User: Which surface of the target does this nanobody cover? The target is an AP2/ERF domain-containing protein from Bacteroidota.

Target sequence: MEKKGRPATKPPTLKEGFYLEVRSKGSSTGVKIRRDTKAEMEFAVRQYEKSKTVTYLGEVKAGRWVDGKNAGKKT

Starting nanobody: QVQLQESGGGLVQAGGSLRLSCAASGSTLSFLTMGWYRQAPGKEREFVATILYGGGTNYADSVKGRFTISRDNAKNTVYLQMNSLKPEDTAVYYCAVAHFGSDYYSPDYPYWGQGTQVTVSS

This is the structural model for those sequences.
């Protein structure tokens, strides 16, 4: 398909799933981590918190944050 | 809407023990950090103890060896076992919870309980 003259500029919505931020202590920047299931995210929290600063950003459903730090916001 | 309910406070003689409980409504992942703070009359609220989702703990120096924090993730409940109580432990004890899994000593938690009075008599 030719793309000439047709911009595809819709902002992406976040993929549904569970989101975590993992940051080294003393760092101002972190890495966002996504998992498909709550159980997988719970496992990730337990592993990362041993050595990292962990923040639960929330679960994304239908373009919205349903819990966590971002609860109630649109993605 | 998050609701926190503390229980287990009361009057106890020095050397005695109390166990505080605080149940939080919400999903288990919503509360990566749970903690206890206390405020005596005329003083600022001070940190007592925190516990991470996976069980990592941190304590104020003044309570180390005497107090033990624990949690039950299935119930979203945090506990504070207080042993060898001293009159200086007299305060209103507040539970606090956060979506953060880091060691937050700050009283800027997003959710706080109403408090339970602990009074230790000599």

Reply: It covers one face of a helix and a neighbouring strand. From CDR1, T28 hydrogen-bonds to target K38 and E42, L29 lies against target K38, M41, E42 and Y56, and L32 meets target V45. In CDR2, L52, Y53 and G54 follow the target helix to E49, while CDR3 reaches target V54 and K69. Numbering is sequential along each chain, not by an antibody scheme. All structures and binding effects here are computed, not measured.

User: Imagine a mutant that differs from the start only by S27R, G54Y and H99Q. How does its affinity compare?

Reply: Predicted affinity is far lower. Originally, binder G54 bonds through its backbone to target E49, S27 grazes target D67, and H99 has no stable partner. The mutant has no reliable pose, so it is only a guess that tyrosine crowds the helix. The start remains the running best.

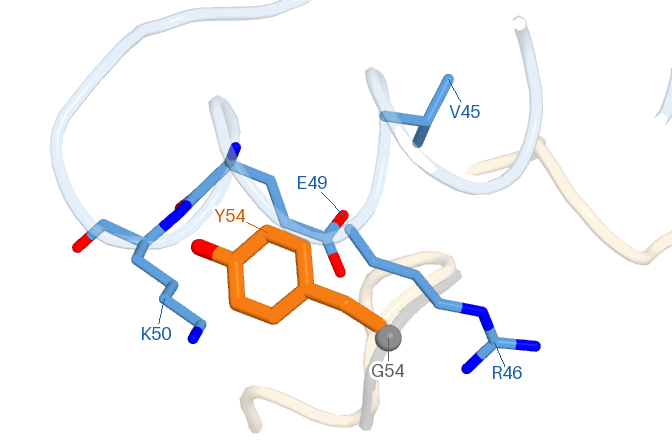
G54Y overlaid on the earlier pose, with the old residue gray, the new side chain orange, and target V45, R46, E49 and K50 blue. In every panel, a dashed line is a polar contact in that particular model; only those that persist from model to model count as bonds in the text.

User: Which direction does binding move with L52K, G101S and Y104R?

Reply: Upward, in the prediction. Binder K52 keeps leucine's contact with target E49 and adds a hydrogen bond to its backbone; a positive charge plausibly suits that acidic spot. Binder S101 only skims the strand, and position 104 stays unengaged. Binder L32 gains contact with target V54, and F100 with target Y56. All three substitutions carry forward, with the credit shared.

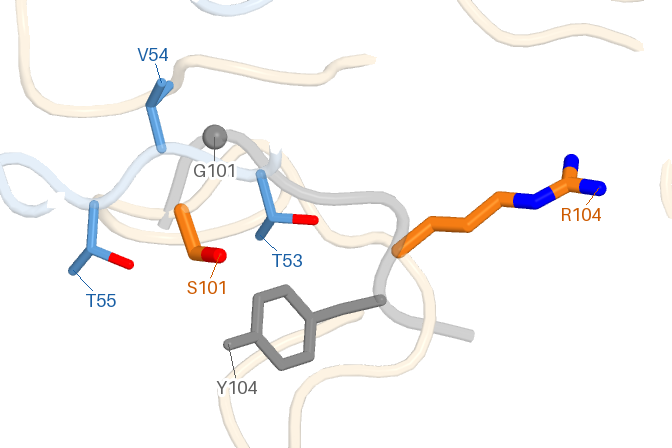
G101S and Y104R, shown with target T53, V54 and T55.

User: Weaker or stronger: the running best with Y53N, G54Q and S101Y?

Reply: Much weaker, as modelled. Binder Y53 rests along target E42, V45 and R46, a stretch that asparagine is probably too short to cover, while small residues beside target E49 and the strand become bulky. No dependable pose emerges to separate these possibilities.

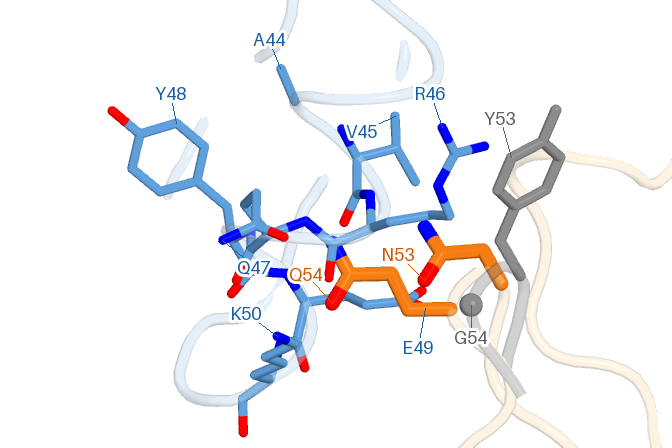
Y53N and G54Q overlaid on the earlier pose, beside target A44 through K50.

User: How do F100P and P110A look for binding?

Reply: Poor; computed binding deteriorates sharply. Proline at binder 100 keeps the backbone bond and packing with target Y56 but loses phenylalanine's reach to target G68 and K69. Binder S102 also loses its backbone pairing with target V54, suggesting that proline distorts the loop. Binder position 110 makes no lasting contact either way.

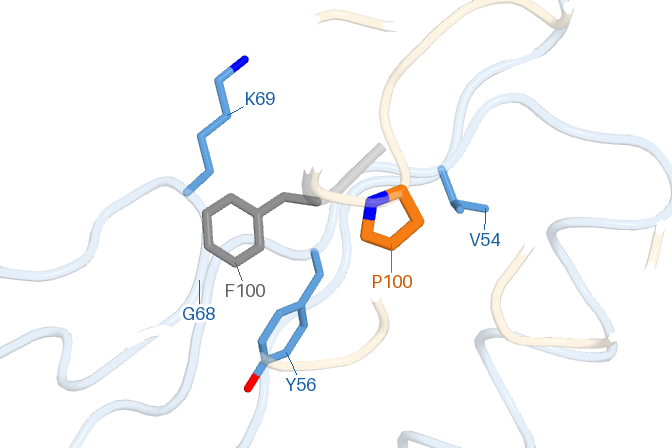
F100P with target V54, Y56, G68 and K69.

User: Suppose only Y53L and H99F separate a mutant from the running best. How does affinity compare?

Reply: It is predicted to be higher. Binder L53 still lies against target E42 and V45, though without tyrosine's hydrogen bond to E42. Where histidine had no steady partner, binder F99 pairs backbones with target Y56 and packs against Y56 and G68. The pose shifts, and CDR1 trades T28's side-chain bonds for backbone bonds to target K38, E42 and D67. Either substitution may be responsible, and both are kept.

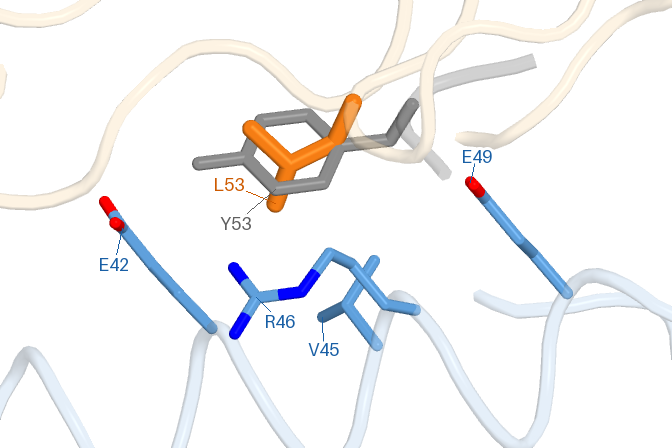
Y53L with target E42, V45, R46 and E49.

User: Which way does binding go with S30A, G55E and F99Y?

Reply: Steeply downward, by prediction. Binder A30 gives up serine's hydrogen bonds to target E42, and binder E55 brings a negative charge near target E49, which may repel it. Binder Y99 keeps phenylalanine's contacts and adds target K69. In CDR1, F31 gains packing, but T28 loses its backbone bonds to target K38 and D67.

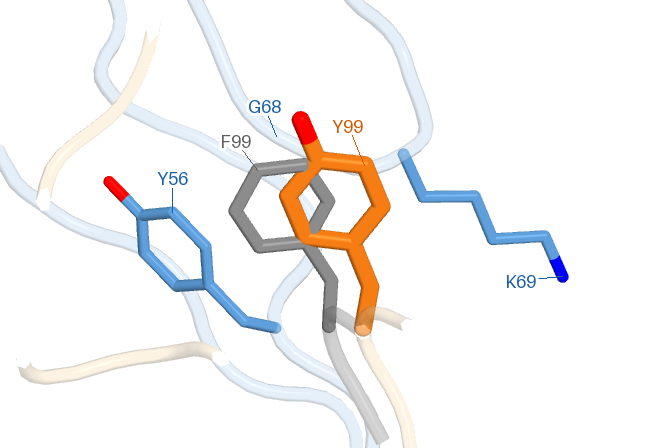
F99Y with target Y56, G68 and K69.

User: Is the binder weaker or stronger with L32F, K52H and S101D?

Reply: Far weaker in the model, with no trustworthy pose. In the running best, L32 nestles between target V45 and the strand, while binder K52 and S101 both hydrogen-bond to target E49. Phenylalanine may overfill that space, and removing lysine while adding aspartate probably suits the glutamate badly.

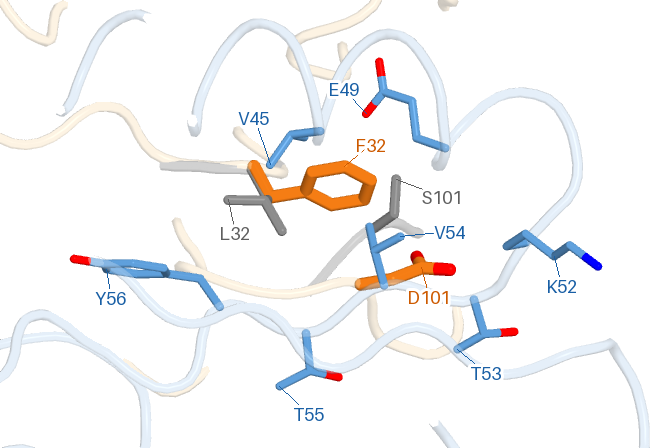
L32F and S101D overlaid on the earlier pose, with target V45, E49 and K52 through Y56.

User: What is the outlook for A98S, F100T and Y105G?

Reply: Promising: predicted binding improves. Binder F100 by now simply leans on target T55, whereas T100 hydrogen-bonds to it, a sensible match of small polar side chains. Binder positions 98 and 105 have no stable contacts before or after, though they could influence loop shape. All three join the running best.

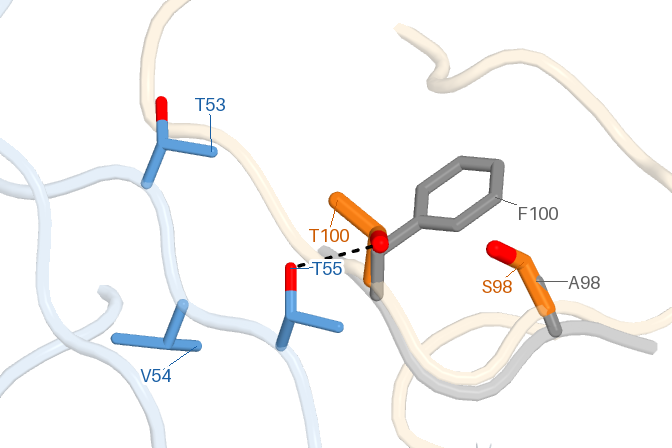
F100T and A98S with target T53, V54 and T55.

User: Picture that design with K52N and S101F. How does its affinity compare?

Reply: Expected affinity is lower. The shorter N52 of the binder hardly reaches target E49. Binder F101 keeps the backbone pairing with target V54 and meets V45, but cannot supply serine's hydrogen bond to E49. A looser hold on that glutamate may explain the decline, as may CDR1's lost bonds to target D67.

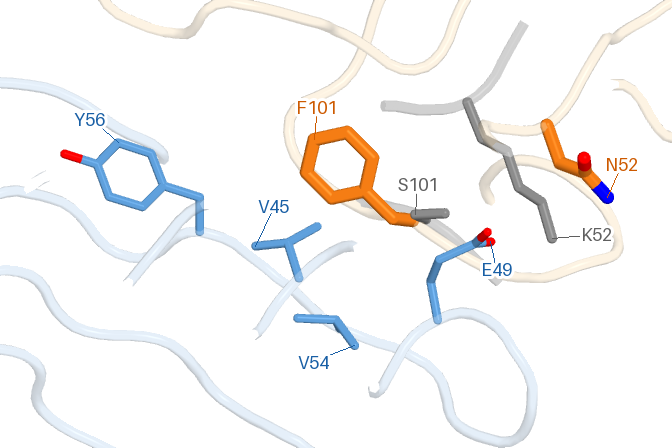
S101F and K52N with target V45, E49, V54 and Y56.

User: Where does binding move with L29Y, D103P and R104Q?

Reply: Nowhere much; the prediction stays about flat. Binder Y29 abandons leucine's broad packing and merely brushes target K38, while Q104 loosens arginine's contact with target K25. Binder P103 adds target K52 to its contact with S51, and binder S30 settles against target Y56, perhaps compensating. The running best stands.

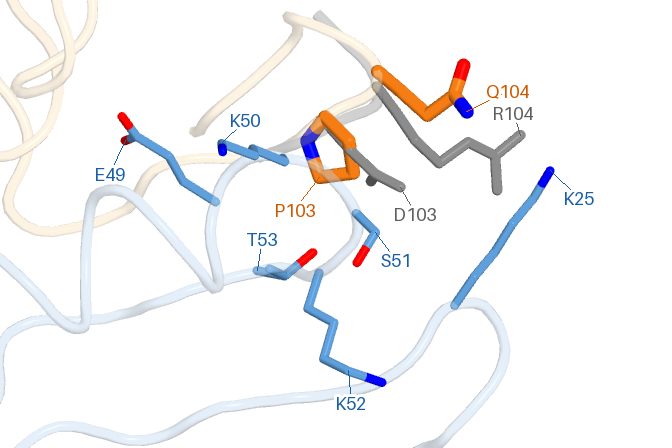
D103P and R104Q with target K25 and E49 through T53.

User: Weaker or stronger with L32Y and S101I?

Reply: Much weaker, as computed. Binder L32 touches target V45, V54, T55 and Y56, but tyrosine holds none of them steadily. Binder I101 keeps the backbone pairing with target V54, yet only packs against E49 where serine hydrogen-bonds. The pose shifts, consistent with too much bulk between helix and strand.

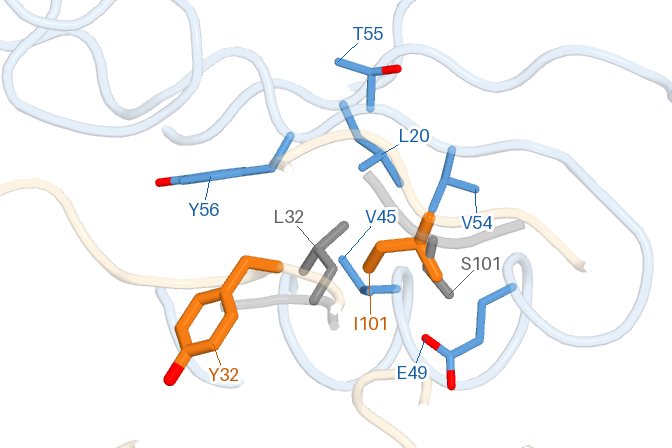
S101I and L32Y with target L20, V45, E49 and V54 through Y56.

User: How does binding look with S27Y and R104D?

Reply: Poor; it is predicted to deteriorate. Binder Y27 exchanges serine's hydrogen bond to target D67 for glancing contacts along that loop, and neighbouring T28 loses its D67 bonds too. Binder D104 scarcely meets target K25, which arginine lies against, so the opposite charges yield no evident salt bridge.

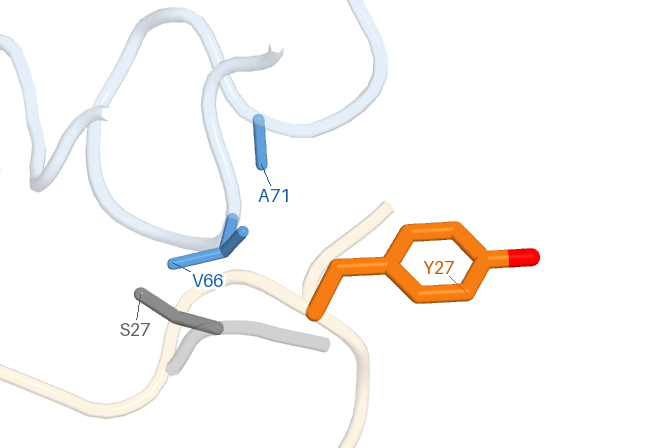
S27Y near target V66 and A71, with the old binder overlaid on the new pose.

User: Imagine the running best with S27R, L53H and S101N. What happens to affinity?

Reply: It comes out lower in the model. Binder H53 gains a hydrogen bond to target E42, and N101 bonds to the backbone of target K52 instead of to E49. Meanwhile, binder R27 loses contact, T28 loses its bonds to target D67, and S30 its backbone bond to target E42. The gains apparently fail to repay the losses.

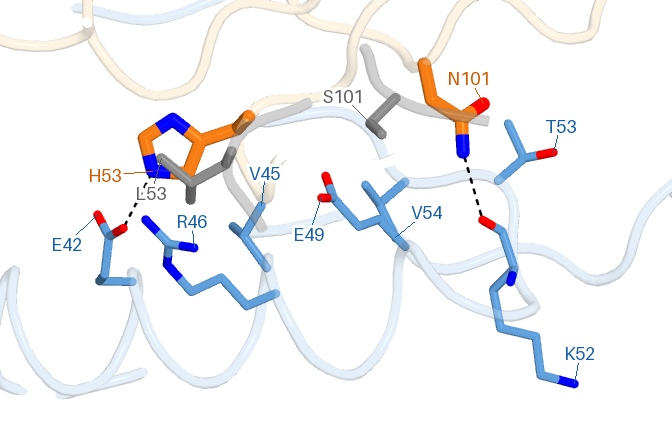
L53H and S101N with target E42, V45, R46, E49 and K52 through V54.

User: Which direction do T28S, S30G and D103G take binding?

Reply: Neither; modelled binding is roughly level. Binder S28 retains threonine's bonds to target K38 and D67, though not E59. Binder G30 lets go of target E42, and G103 no longer rests on target S51. Those lost contacts seem dispensable here, but the substitutions are not adopted.

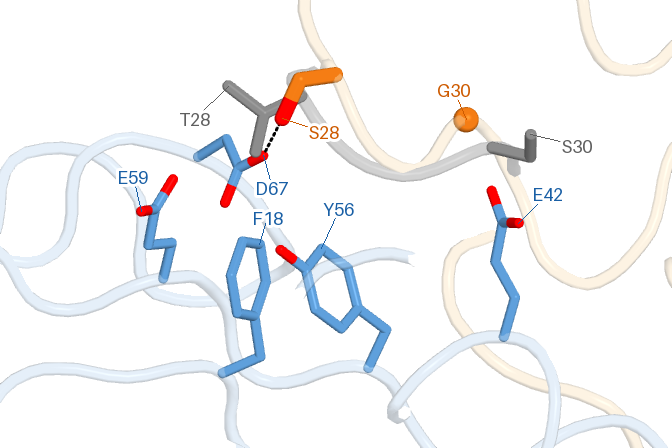
T28S and S30G with target F18, E42, Y56, E59 and D67.

User: Weaker or stronger: the mutant with S27G and L29Y?

Reply: Neither, by prediction. Binder positions 27 and 28 lose their hydrogen bonds to target D67, and Y29 again trades leucine's packing for a light touch on target K38. Binder S30 gains contact with target Y56, but the contacts do not really explain why so little changes. The running best stays.

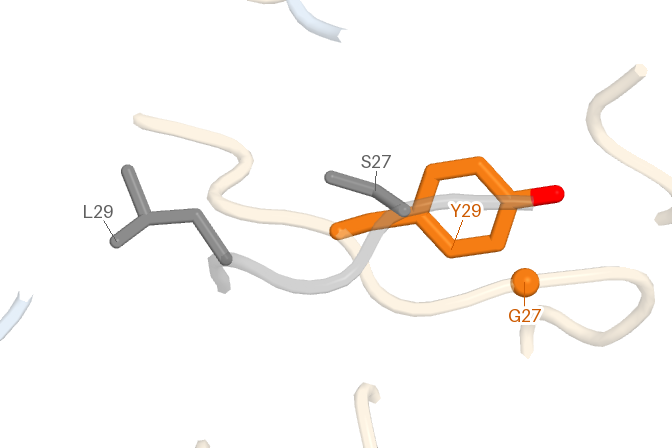
L29Y and S27G, with the old binder overlaid on the new pose and no target residue close enough to draw.

User: How do L29I, G54S and S102N look?

Reply: Very poor; predicted binding falls a long way. Binder I29 loses leucine's packing, and N102 loses serine's hydrogen bond to target T53. Binder S54 adds contacts with target R46 and E49, yet the pose shifts and F31 moves against the target helix. Since the L29Y mutants tolerate losing similar packing, positions 54 and 102 are plausible culprits, though neither is isolated.

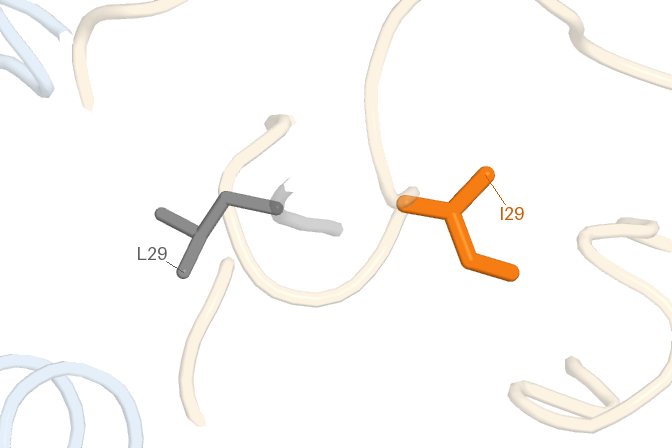
L29I, with the old binder overlaid on the new pose and no target residue near enough to show.

User: Which design is best overall, and what does this target want from a binder?

Reply: The best combines L52K, Y53L, A98S, H99F, F100T, G101S, Y104R and Y105G. It has a confidently modelled interface and is predicted to bind far better than the start.

Final sequence: QVQLQESGGGLVQAGGSLRLSCAASGSTLSFLTMGWYRQAPGKEREFVATIKLGGGTNYADSVKGRFTISRDNAKNTVYLQMNSLKPEDTAVYYCAVSFTSSDRGSPDYPYWGQGTQVTVSS

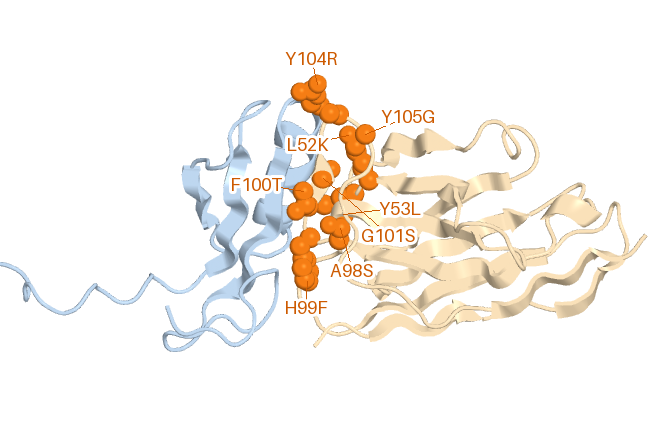
The whole final complex, with the target pale blue, the binder pale orange, and side chains that differ from the start as orange spheres.

The predictions favor a CDR3 that runs along the target strand from T53 to Y56. Binder F99 supplies packing, F99 and S101 pair backbones with the strand, and small hydroxyl side chains at 100, 101 and 102 bond to target T55, E49 and T53 respectively. Against the helix, they favor leucines at binder 32 and 53 around target V45, with lysine at binder 52 and glycine at 54 beside target E49. Small polar residues at binder 27 and 28 suit target D67, although binder positions 27 to 30, 103 and 104 tolerate some change.

They disfavor aromatic rings at binder 32, proline at 100, large residues at 27, replacing G54, anything bigger than serine at 101, and acidic side chains close to target E49. Every mutant combines substitutions, so each of these preferences remains an inference.